The surface covered by the starting binder is a set of strands, bordered by loops and one side of a helix, on an IS111A/IS1328/IS1533 transposase N-terminal domain-containing protein from Pseudonocardia. The binder is a nanobody, numbered sequentially along its chain and not by an antibody scheme. All structures and binding outcomes here are computed predictions, untested by experiment.

Target sequence: MVDVATHAGERTFEVVAWLSERHLVLYVPEIEAATTAAAMPDAEDAARSLIVDLTGLDPAAVRCEIRLGRARGGLGGPPLPAV

Starting nanobody: QVQLAETGGGLVQPGGARTLSCAASESILRLLFVGWYRQAPGKPRELVAEISTSGSTKYGDSLKGRFTISRDNAANTVNLQMNNLAPEDTALYYCNAERVRGFQQYDYWGQGTQVTVSS

Modelled complex:
């Protein structure tokens, strides 16, 4: 039996996470949109929700690769805001 | 460029209720935060309420739970329900939005709608 061709159209999105005051901000560059989560354990569900709402993709077809903005030795992420 | 249009202002009696709506020219799902601020003459602008794309909310300290912010995704509006209005709530109410684009954060403001509470 052919296992589920439902993987056709599966998409992986890069997500960049940073703390802003009391929010974890989750930015998705490909769709140029952001959302918040309470903490990292909630981050993937929050990002998937944003992506689904903006793209109309099946939630099961959305994969997220979440990276901290400045945590990877200077890789990627937003400029620090002035305080 | 995000344009914000406030509606629902006007004259209201003390103890009354009113709903303000903020319509955005862009999907509110792309706006990290949408919020309401107010400014009475001679006073600094203050936060009334804000809501994030995830539905997280924050309220100004002086509101005592009388106000509720919500999103209406179908209407593409952010609404402020104001209850038990008092003269101290008289102010110009502004919609504000924050957007992240190209790893930059941008703020946009509406022109404001006046709420006047008087007997």
């Amino acid at each position: 039996m052919v296992d589920v061709a439902t993987h056709a159209g599966e998409r992986t999105f890069e997500v960049v996470a940073w703390l802003s005051e009391r929010h974890l901000v989750l930015y998705v560059p490909e769709i140029e949109a952001a959302t918040t989560a309470a903490a990292m354990p909630d981050a993937e569900d929050a990002a998937r929700s944003l992506i689904v709402d903006l793209t109309g993709l099946d939630p099961a077809a959305v994969r997220c690769e979440i990276r901290l903005g400045r945590a990877r030795g200077g890789l990627g992420g937003p400029p620090l805001p002035a305080v | 460029q995000v344009q914000l249009a406030e509606t629902g202002g006007g004259l209201v009696q003390p103890g009354g209720a009113r709903t303000l709506s903020c319509a955005a020219s862009e999907s509110i799902l792309r706006l990290l935060f949408v919020g309401w601020y107010r400014q009475a003459p001679g006073k600094p602008r203050e936060l009334v309420a804000e809501i994030s794309t995830s539905g997280s909310t924050k309220y100004g300290d002086s509101l005592k739970g009388r106000f509720t912010i919500s999103r209406d995704n179908a209407a593409n509006t952010v609404n402020l329900q104001m209850n038990n209005l008092a003269p101290e709530d008289t102010a110009l109410y502004y919609c504000n939005a924050e957007r992240v684009r190209g790893f930059q954060q941008y703020d946009y403001w509406g022109q404001g709608t006046q709420v006047t509470v008087s007997s």

Initially, the binder's CDR1 loop lies against target His23, Ala34, Thr35 and the helix residues Asp53 and Leu54. CDR2 hydrogen-bonds to the target strand from Ala34 to Thr36, while CDR3 covers target Trp18, Tyr27, Pro29 and Glu32. Each round alters the working design, the best obtained so far.

## Round 1: F103I

F103I replaces a CDR3 ring that packs against target Val16, Tyr27, Pro29 and Pro78. Following this substitution, the complex is predicted to be less stable, and Phe103 stays. The pose shifts and the isoleucine only grazes target Arg72, suggesting that a branched aliphatic side chain fits this patch less well than a flat ring.

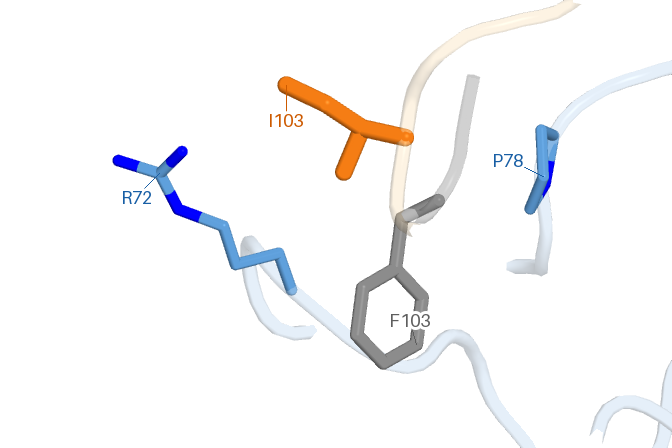
F103I near target Arg72 and Pro78, with the old binder laid onto the new pose, the old side chain gray, the new one orange and target residues blue. The close-ups each come from a single predicted structure, whose polar contacts are dashed; the text counts only contacts that most of the models share.

## Round 2: Q105V

Q105V changes a CDR3 glutamine with no persistent target contact. Compared with the working design, it produces tighter predicted binding and is carried forward. The valine packs against target Pro78, and this nonpolar contact probably outweighs the loss of packing between binder Ser54 and target Thr36.

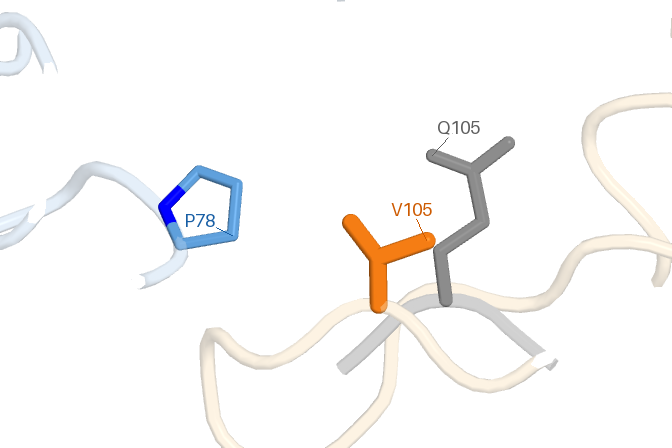
Q105V with target Pro78.

## Round 3: G102N

G102N replaces a CDR3 glycine whose backbone hydrogen-bonds to target Tyr27. When it is introduced, predicted binding is improved, and Asn102 is adopted. The bond survives, and binder Phe103 gains a backbone hydrogen bond with target Arg72, although binder Val105 leaves target Pro78. Replacing a flexible glycine may steady the loop.

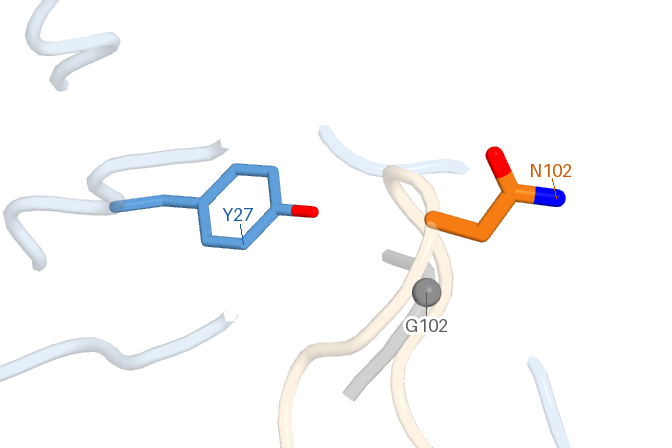
G102N with target Tyr27.

## Round 4: S52Y and D107S

S52Y alters a CDR2 serine hydrogen-bonded to target Thr36, and D107S a CDR3 aspartate whose backbone bonds to target Gly76. When both enter the working design, predicted binding declines, and neither is kept. The tyrosine packs on target His23 and Thr36, while binder Phe33 loses His23; the new serine merely brushes the target loop. Crowding and lost hydrogen bonds are both plausible causes, and the pair cannot be separated.

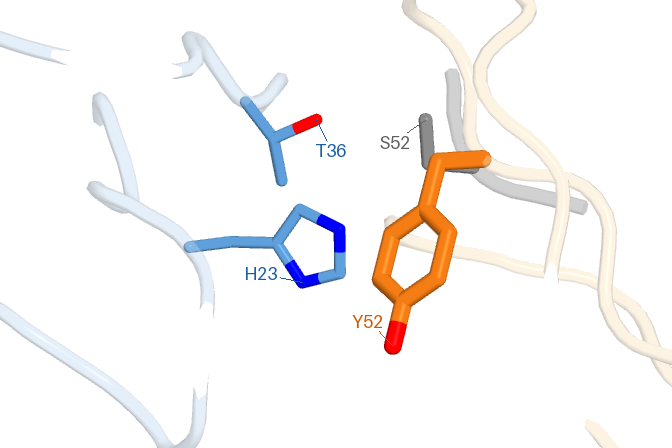
S52Y with target His23 and Thr36.

## Round 5: F33Y and D107N

F33Y adds a hydroxyl to a CDR1 ring lying on target His23 and Thr36, while D107N neutralizes the aspartate bonded through its backbone to target Gly76. Following these substitutions, the modelled complex is more stable, and both are retained. Tyr33 packs on target Arg22 and His23 and hydrogen-bonds to the histidine, while Asn107 rests on target Pro78 and Pro79. Binder Glu98 also gains a salt bridge to target Arg22, and binder Ser56 reaches His23. Either substitution, or both, could be responsible.

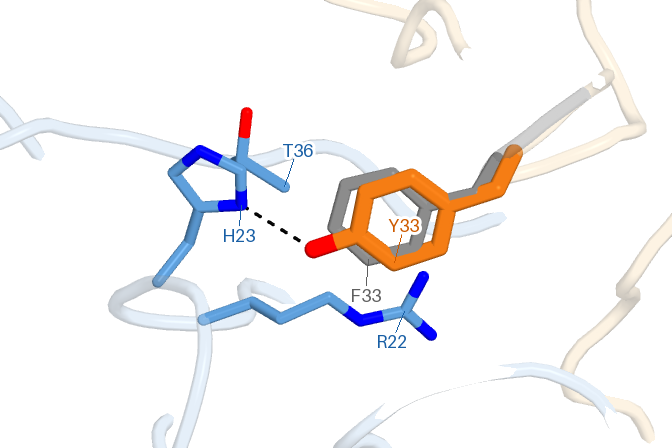
F33Y with target Arg22, His23 and Thr36.

## Round 6: Y33Q

Y33Q replaces the tyrosine that engages target Arg22 and His23. Relative to the working design, it produces much looser predicted binding and is discarded. The glutamine makes no lasting contact, and binder Ser56 and Glu98 lose their target partners. Hydrogen-bonding capacity without a ring appears insufficient here.

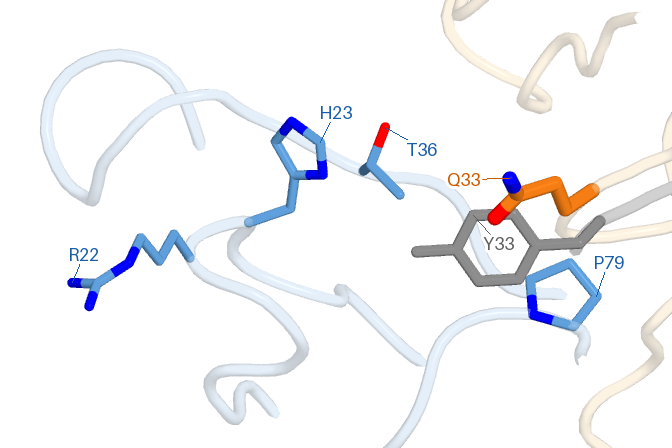
Y33Q with target Arg22, His23, Thr36 and Pro79.

## Round 7: R30N

R30N shortens a CDR1 arginine that hydrogen-bonds to the backbone of target Ile31 and packs on target Leu54. When it is introduced, predicted binding is greatly weakened, so Arg30 remains. The asparagine scarcely reaches the target, and binder Leu29, Ser56 and Val105 also lose contacts. This wider disturbance may matter more than the arginine's own interactions.

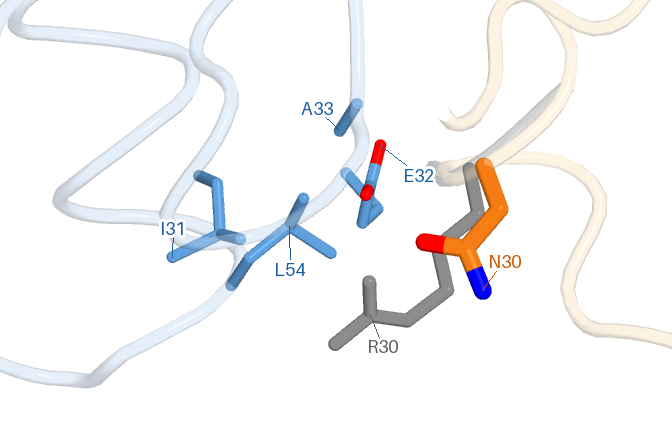
R30N with target Ile31, Glu32, Ala33 and Leu54.

## Round 8: Y33D

Y33D puts a short acid in place of the ring lying against target Arg22 and His23. With it, predicted binding declines steeply, and the working design stands. No reliable pose emerges, so new contacts cannot be assigned. A negative charge near an arginine apparently cannot compensate for lost aromatic packing.

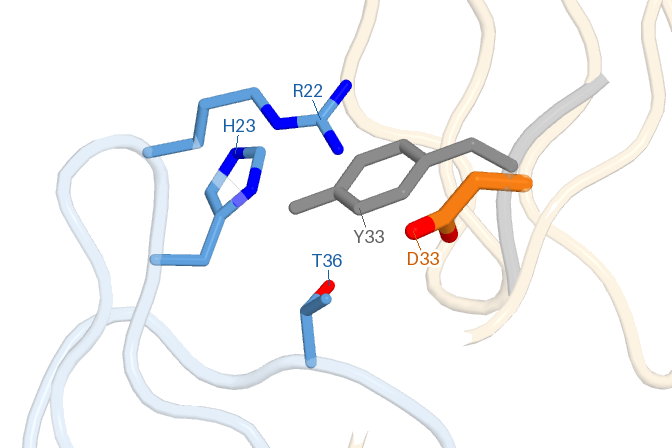
Y33D laid onto the earlier design's pose, with target Arg22, His23 and Thr36.

## Round 9: Q104D

Q104D changes a CDR3 glutamine that only skims target Arg72. Following this substitution, the complex is predicted to be more stable, and Asp104 joins the working design. It packs against Arg72 and forms a salt bridge with it. Binder Leu32, Tyr37 and Glu98 gain contacts with target Leu75, Leu80 and Gly77 respectively, suggesting that the charge pair helps secure this long target loop.

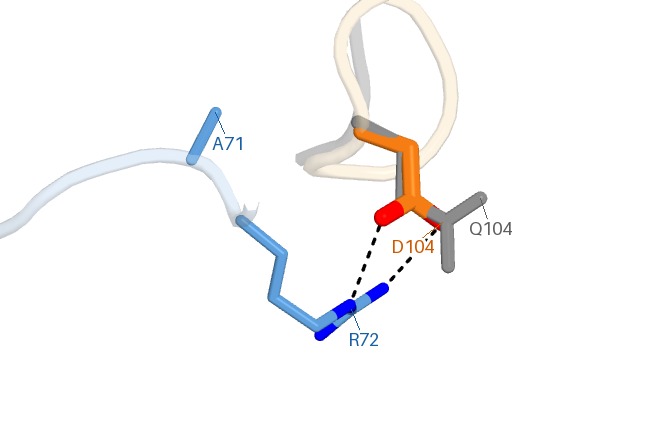
Q104D with target Ala71 and Arg72.

## Round 10: V105I

V105I enlarges a valine that now packs on target Gly73 and Leu75 and shares a backbone hydrogen bond with target Arg72. Compared with the working design, it gives looser predicted binding and is rejected. The isoleucine keeps only Gly73, and binder Glu98 and Trp109 lose contacts along the same target loop. The extra carbon probably prevents a close fit.

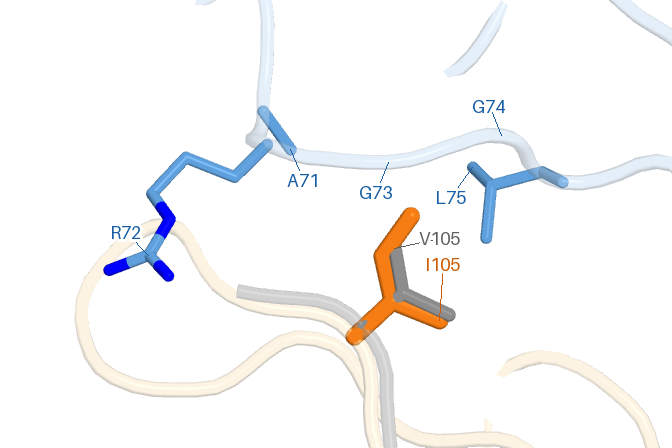
V105I with target Ala71, Arg72, Gly73, Gly74 and Leu75.

## Round 11: R30T

R30T removes the arginine that contacts target Ile31 and Leu54. When it is introduced, predicted binding is left essentially unchanged, and the working design keeps Arg30. The threonine makes only glancing contacts, and binder Arg99 loses its hydrogen bond to target Glu32. The arginine therefore seems dispensable, at least in this background. Local contacts do not explain why asparagine fared so much worse.

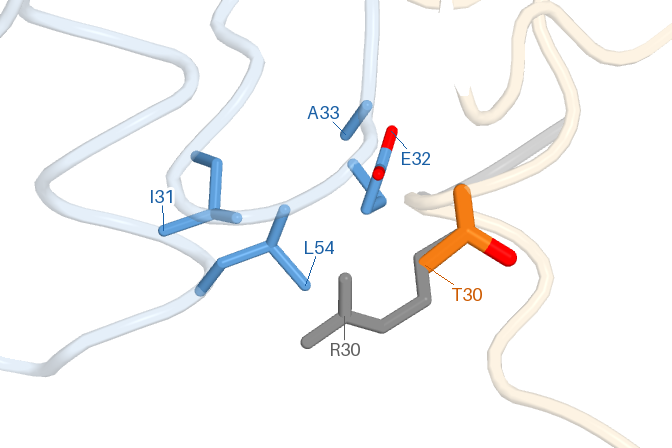
R30T with target Ile31, Glu32, Ala33 and Leu54.

## Round 12: N107D

N107D restores the original aspartate in place of the asparagine resting on target Pro78. With this reversal, predicted binding declines sharply, so Asn107 stays. The aspartate has no stable contact, and binder Leu32, Tyr37 and Asn96 lose target Leu75, Leu80 and Pro78 respectively. Since the two side chains are similar in size, negative charge beside this nonpolar stretch is the likely problem. This supports a contribution from D107N in round 5.

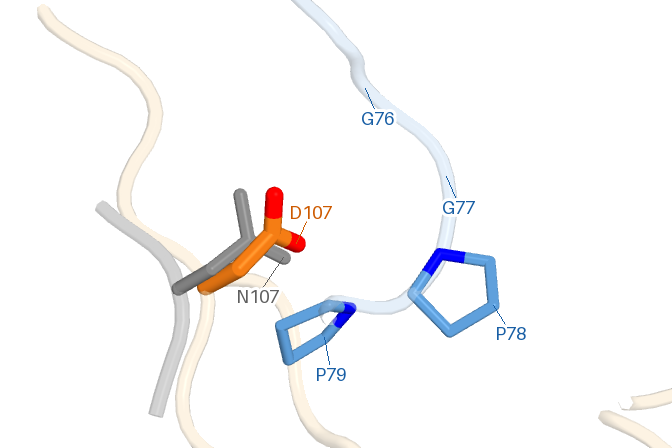
N107D with target Gly76, Gly77, Pro78 and Pro79.

## Round 13: S54D

S54D alters a CDR2 serine that hydrogen-bonds to target Thr36 and, through its backbone, to target Thr35. Following this substitution, the modelled complex is less stable, and Ser54 is retained. The aspartate bonds to and packs on Thr36, but the Thr35 bond disappears, as does that between binder Val105 and target Arg72. A small, neutral side chain may sit better against this strand.

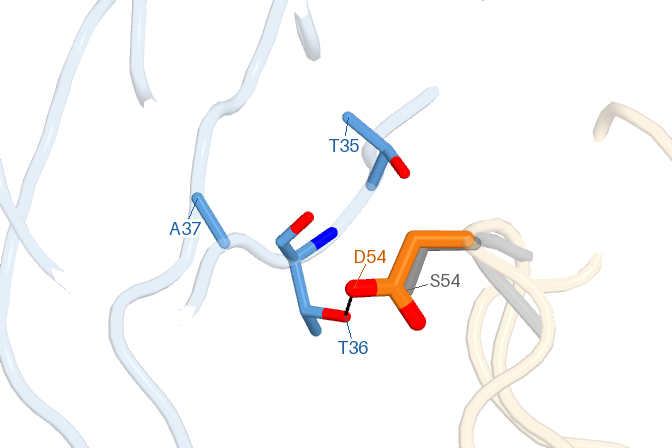
S54D with target Thr35, Thr36 and Ala37.

## Round 14: E50I and D104Y

E50I in CDR2 and D104Y in CDR3 replace acids that form salt bridges with target Arg22 and Arg72 respectively. Against the working design, the pair produces looser predicted binding and is dropped. Each new side chain still packs on its arginine but cannot pair with the charge, and binder Tyr37 loses target Pro78 and Leu80. Packing seems a poor replacement for the salt bridges, though the cost cannot be divided between the sites.

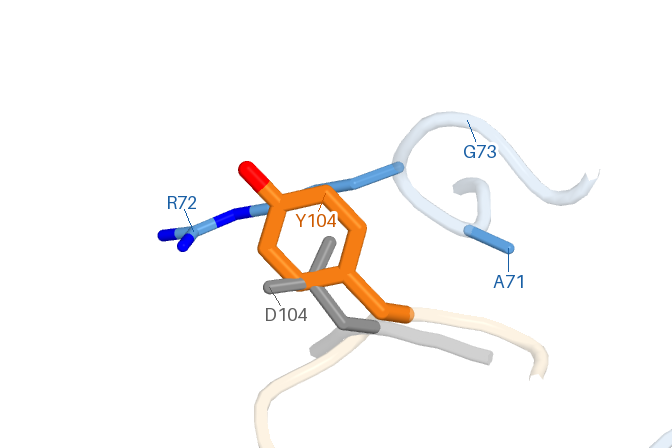
D104Y with target Ala71, Arg72 and Gly73.

## Round 15: F103R

F103R replaces the phenylalanine that now packs on target Tyr27 and Pro29 and makes backbone hydrogen bonds to target Tyr27 and Arg72. When it is introduced, predicted binding is severely weakened, and Phe103 remains. The arginine touches target Val16 and Tyr27 but brings its positive charge close to target Arg72. Backbone bonds from binder positions 102, 103 and 105 to Arg72 all vanish. Repulsion probably compounds the loss of the ring, which was already costly with isoleucine.

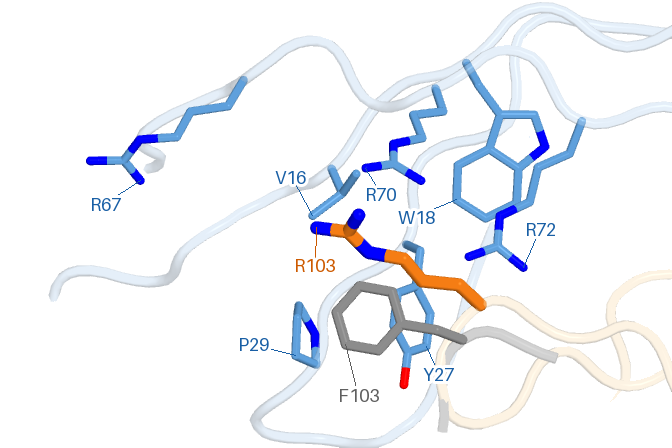
F103R with target Val16, Trp18, Tyr27, Pro29, Arg67, Arg70 and Arg72.

## Round 16: N107H

N107H exchanges the asparagine on target Pro78 for a histidine. With it in the working design, predicted binding holds steady, and the substitution is not adopted. The histidine packs on target Pro78 and Pro79, while binder Asn102 loses its bond to target Arg72. The site appears to tolerate different largely uncharged side chains that reach the prolines.

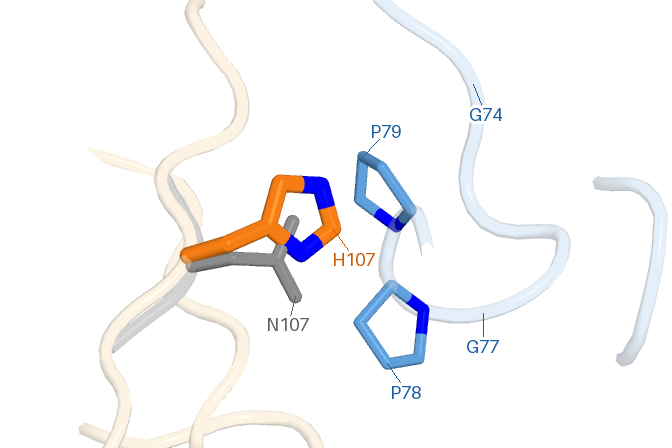
N107H with target Gly74, Gly77, Pro78 and Pro79.

## Round 17: Y33W

Y33W enlarges the ring that packs on target Arg22 and His23 and hydrogen-bonds to the latter. Following this substitution, the complex is predicted to be less stable, so Tyr33 is kept. The tryptophan packs on target His23 and Thr36 but lacks the hydrogen bond and the Arg22 contact. Retaining a ring may explain why it costs less than glutamine or aspartate.

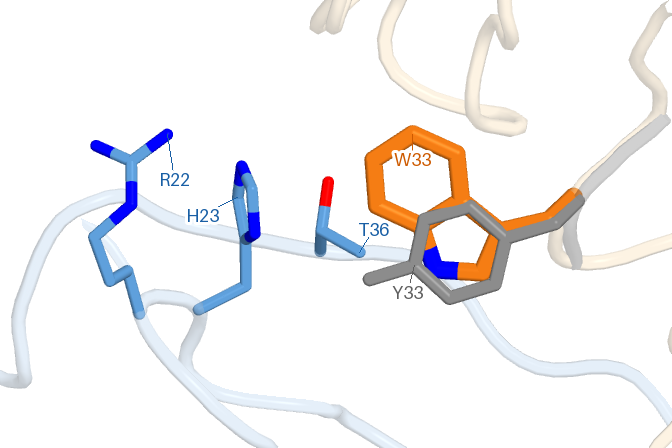
Y33W with target Arg22, His23 and Thr36.

## Round 18: E50T and S52L

E50T removes the acid paired with target Arg22, and S52L the hydroxyl bonded to target Thr36. Compared with the working design, they produce far looser predicted binding, and neither is retained. The threonine has no consistent contact, the leucine simply packs on Thr36, and binder Tyr33 loses both target Arg22 and His23. These neighbouring binder positions seem to work together, although neither substitution can be blamed alone.

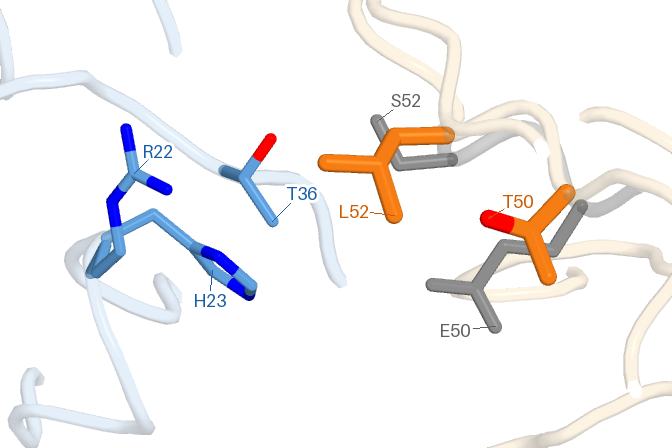
S52L and E50T with target Arg22, His23 and Thr36.

## What the predictions favor

The best design overall comes from round 9 and carries F33Y, G102N, Q104D, Q105V and D107N. It has a confidently modelled interface and is predicted to bind far better than the starting nanobody.

Final nanobody: QVQLAETGGGLVQPGGARTLSCAASESILRLLYVGWYRQAPGKPRELVAEISTSGSTKYGDSLKGRFTISRDNAANTVNLQMNNLAPEDTALYYCNAERVRNFDVYNYWGQGTQVTVSS

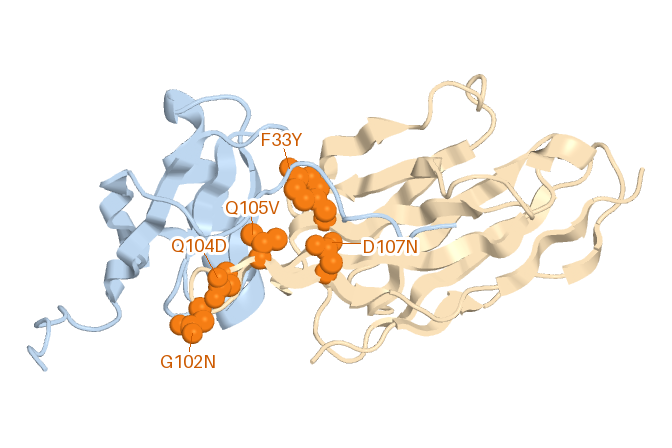
The whole final complex, with the target pale blue, the binder pale orange and side chains that differ from the start as orange spheres.

Around target Arg22 and His23, the predictions favor tyrosine at binder position 33, supported by the acids Glu50 and Glu98. Along the target strand at Thr35 and Thr36, they favor small hydrogen-bonding residues, Ser52 and Ser54, although the evidence for positions 50 and 52 comes only from paired substitutions. Binder position 30 accepts arginine or threonine, but fares poorly with asparagine.

In CDR3, the preferred arrangement is Phe103 against target Tyr27 and Pro29, Asp104 paired with target Arg72, and Asn102 and a compact Val105 contributing backbone bonds to that same arginine. Binder position 107 suits asparagine or histidine against target Pro78, in a loop also held by framework Tyr37 and Trp109. The predictions argue against losing the ring at binder position 33 or 103, adding bulk at 105, placing positive charge beside target Arg72, or putting an acid at binder position 54 or 107.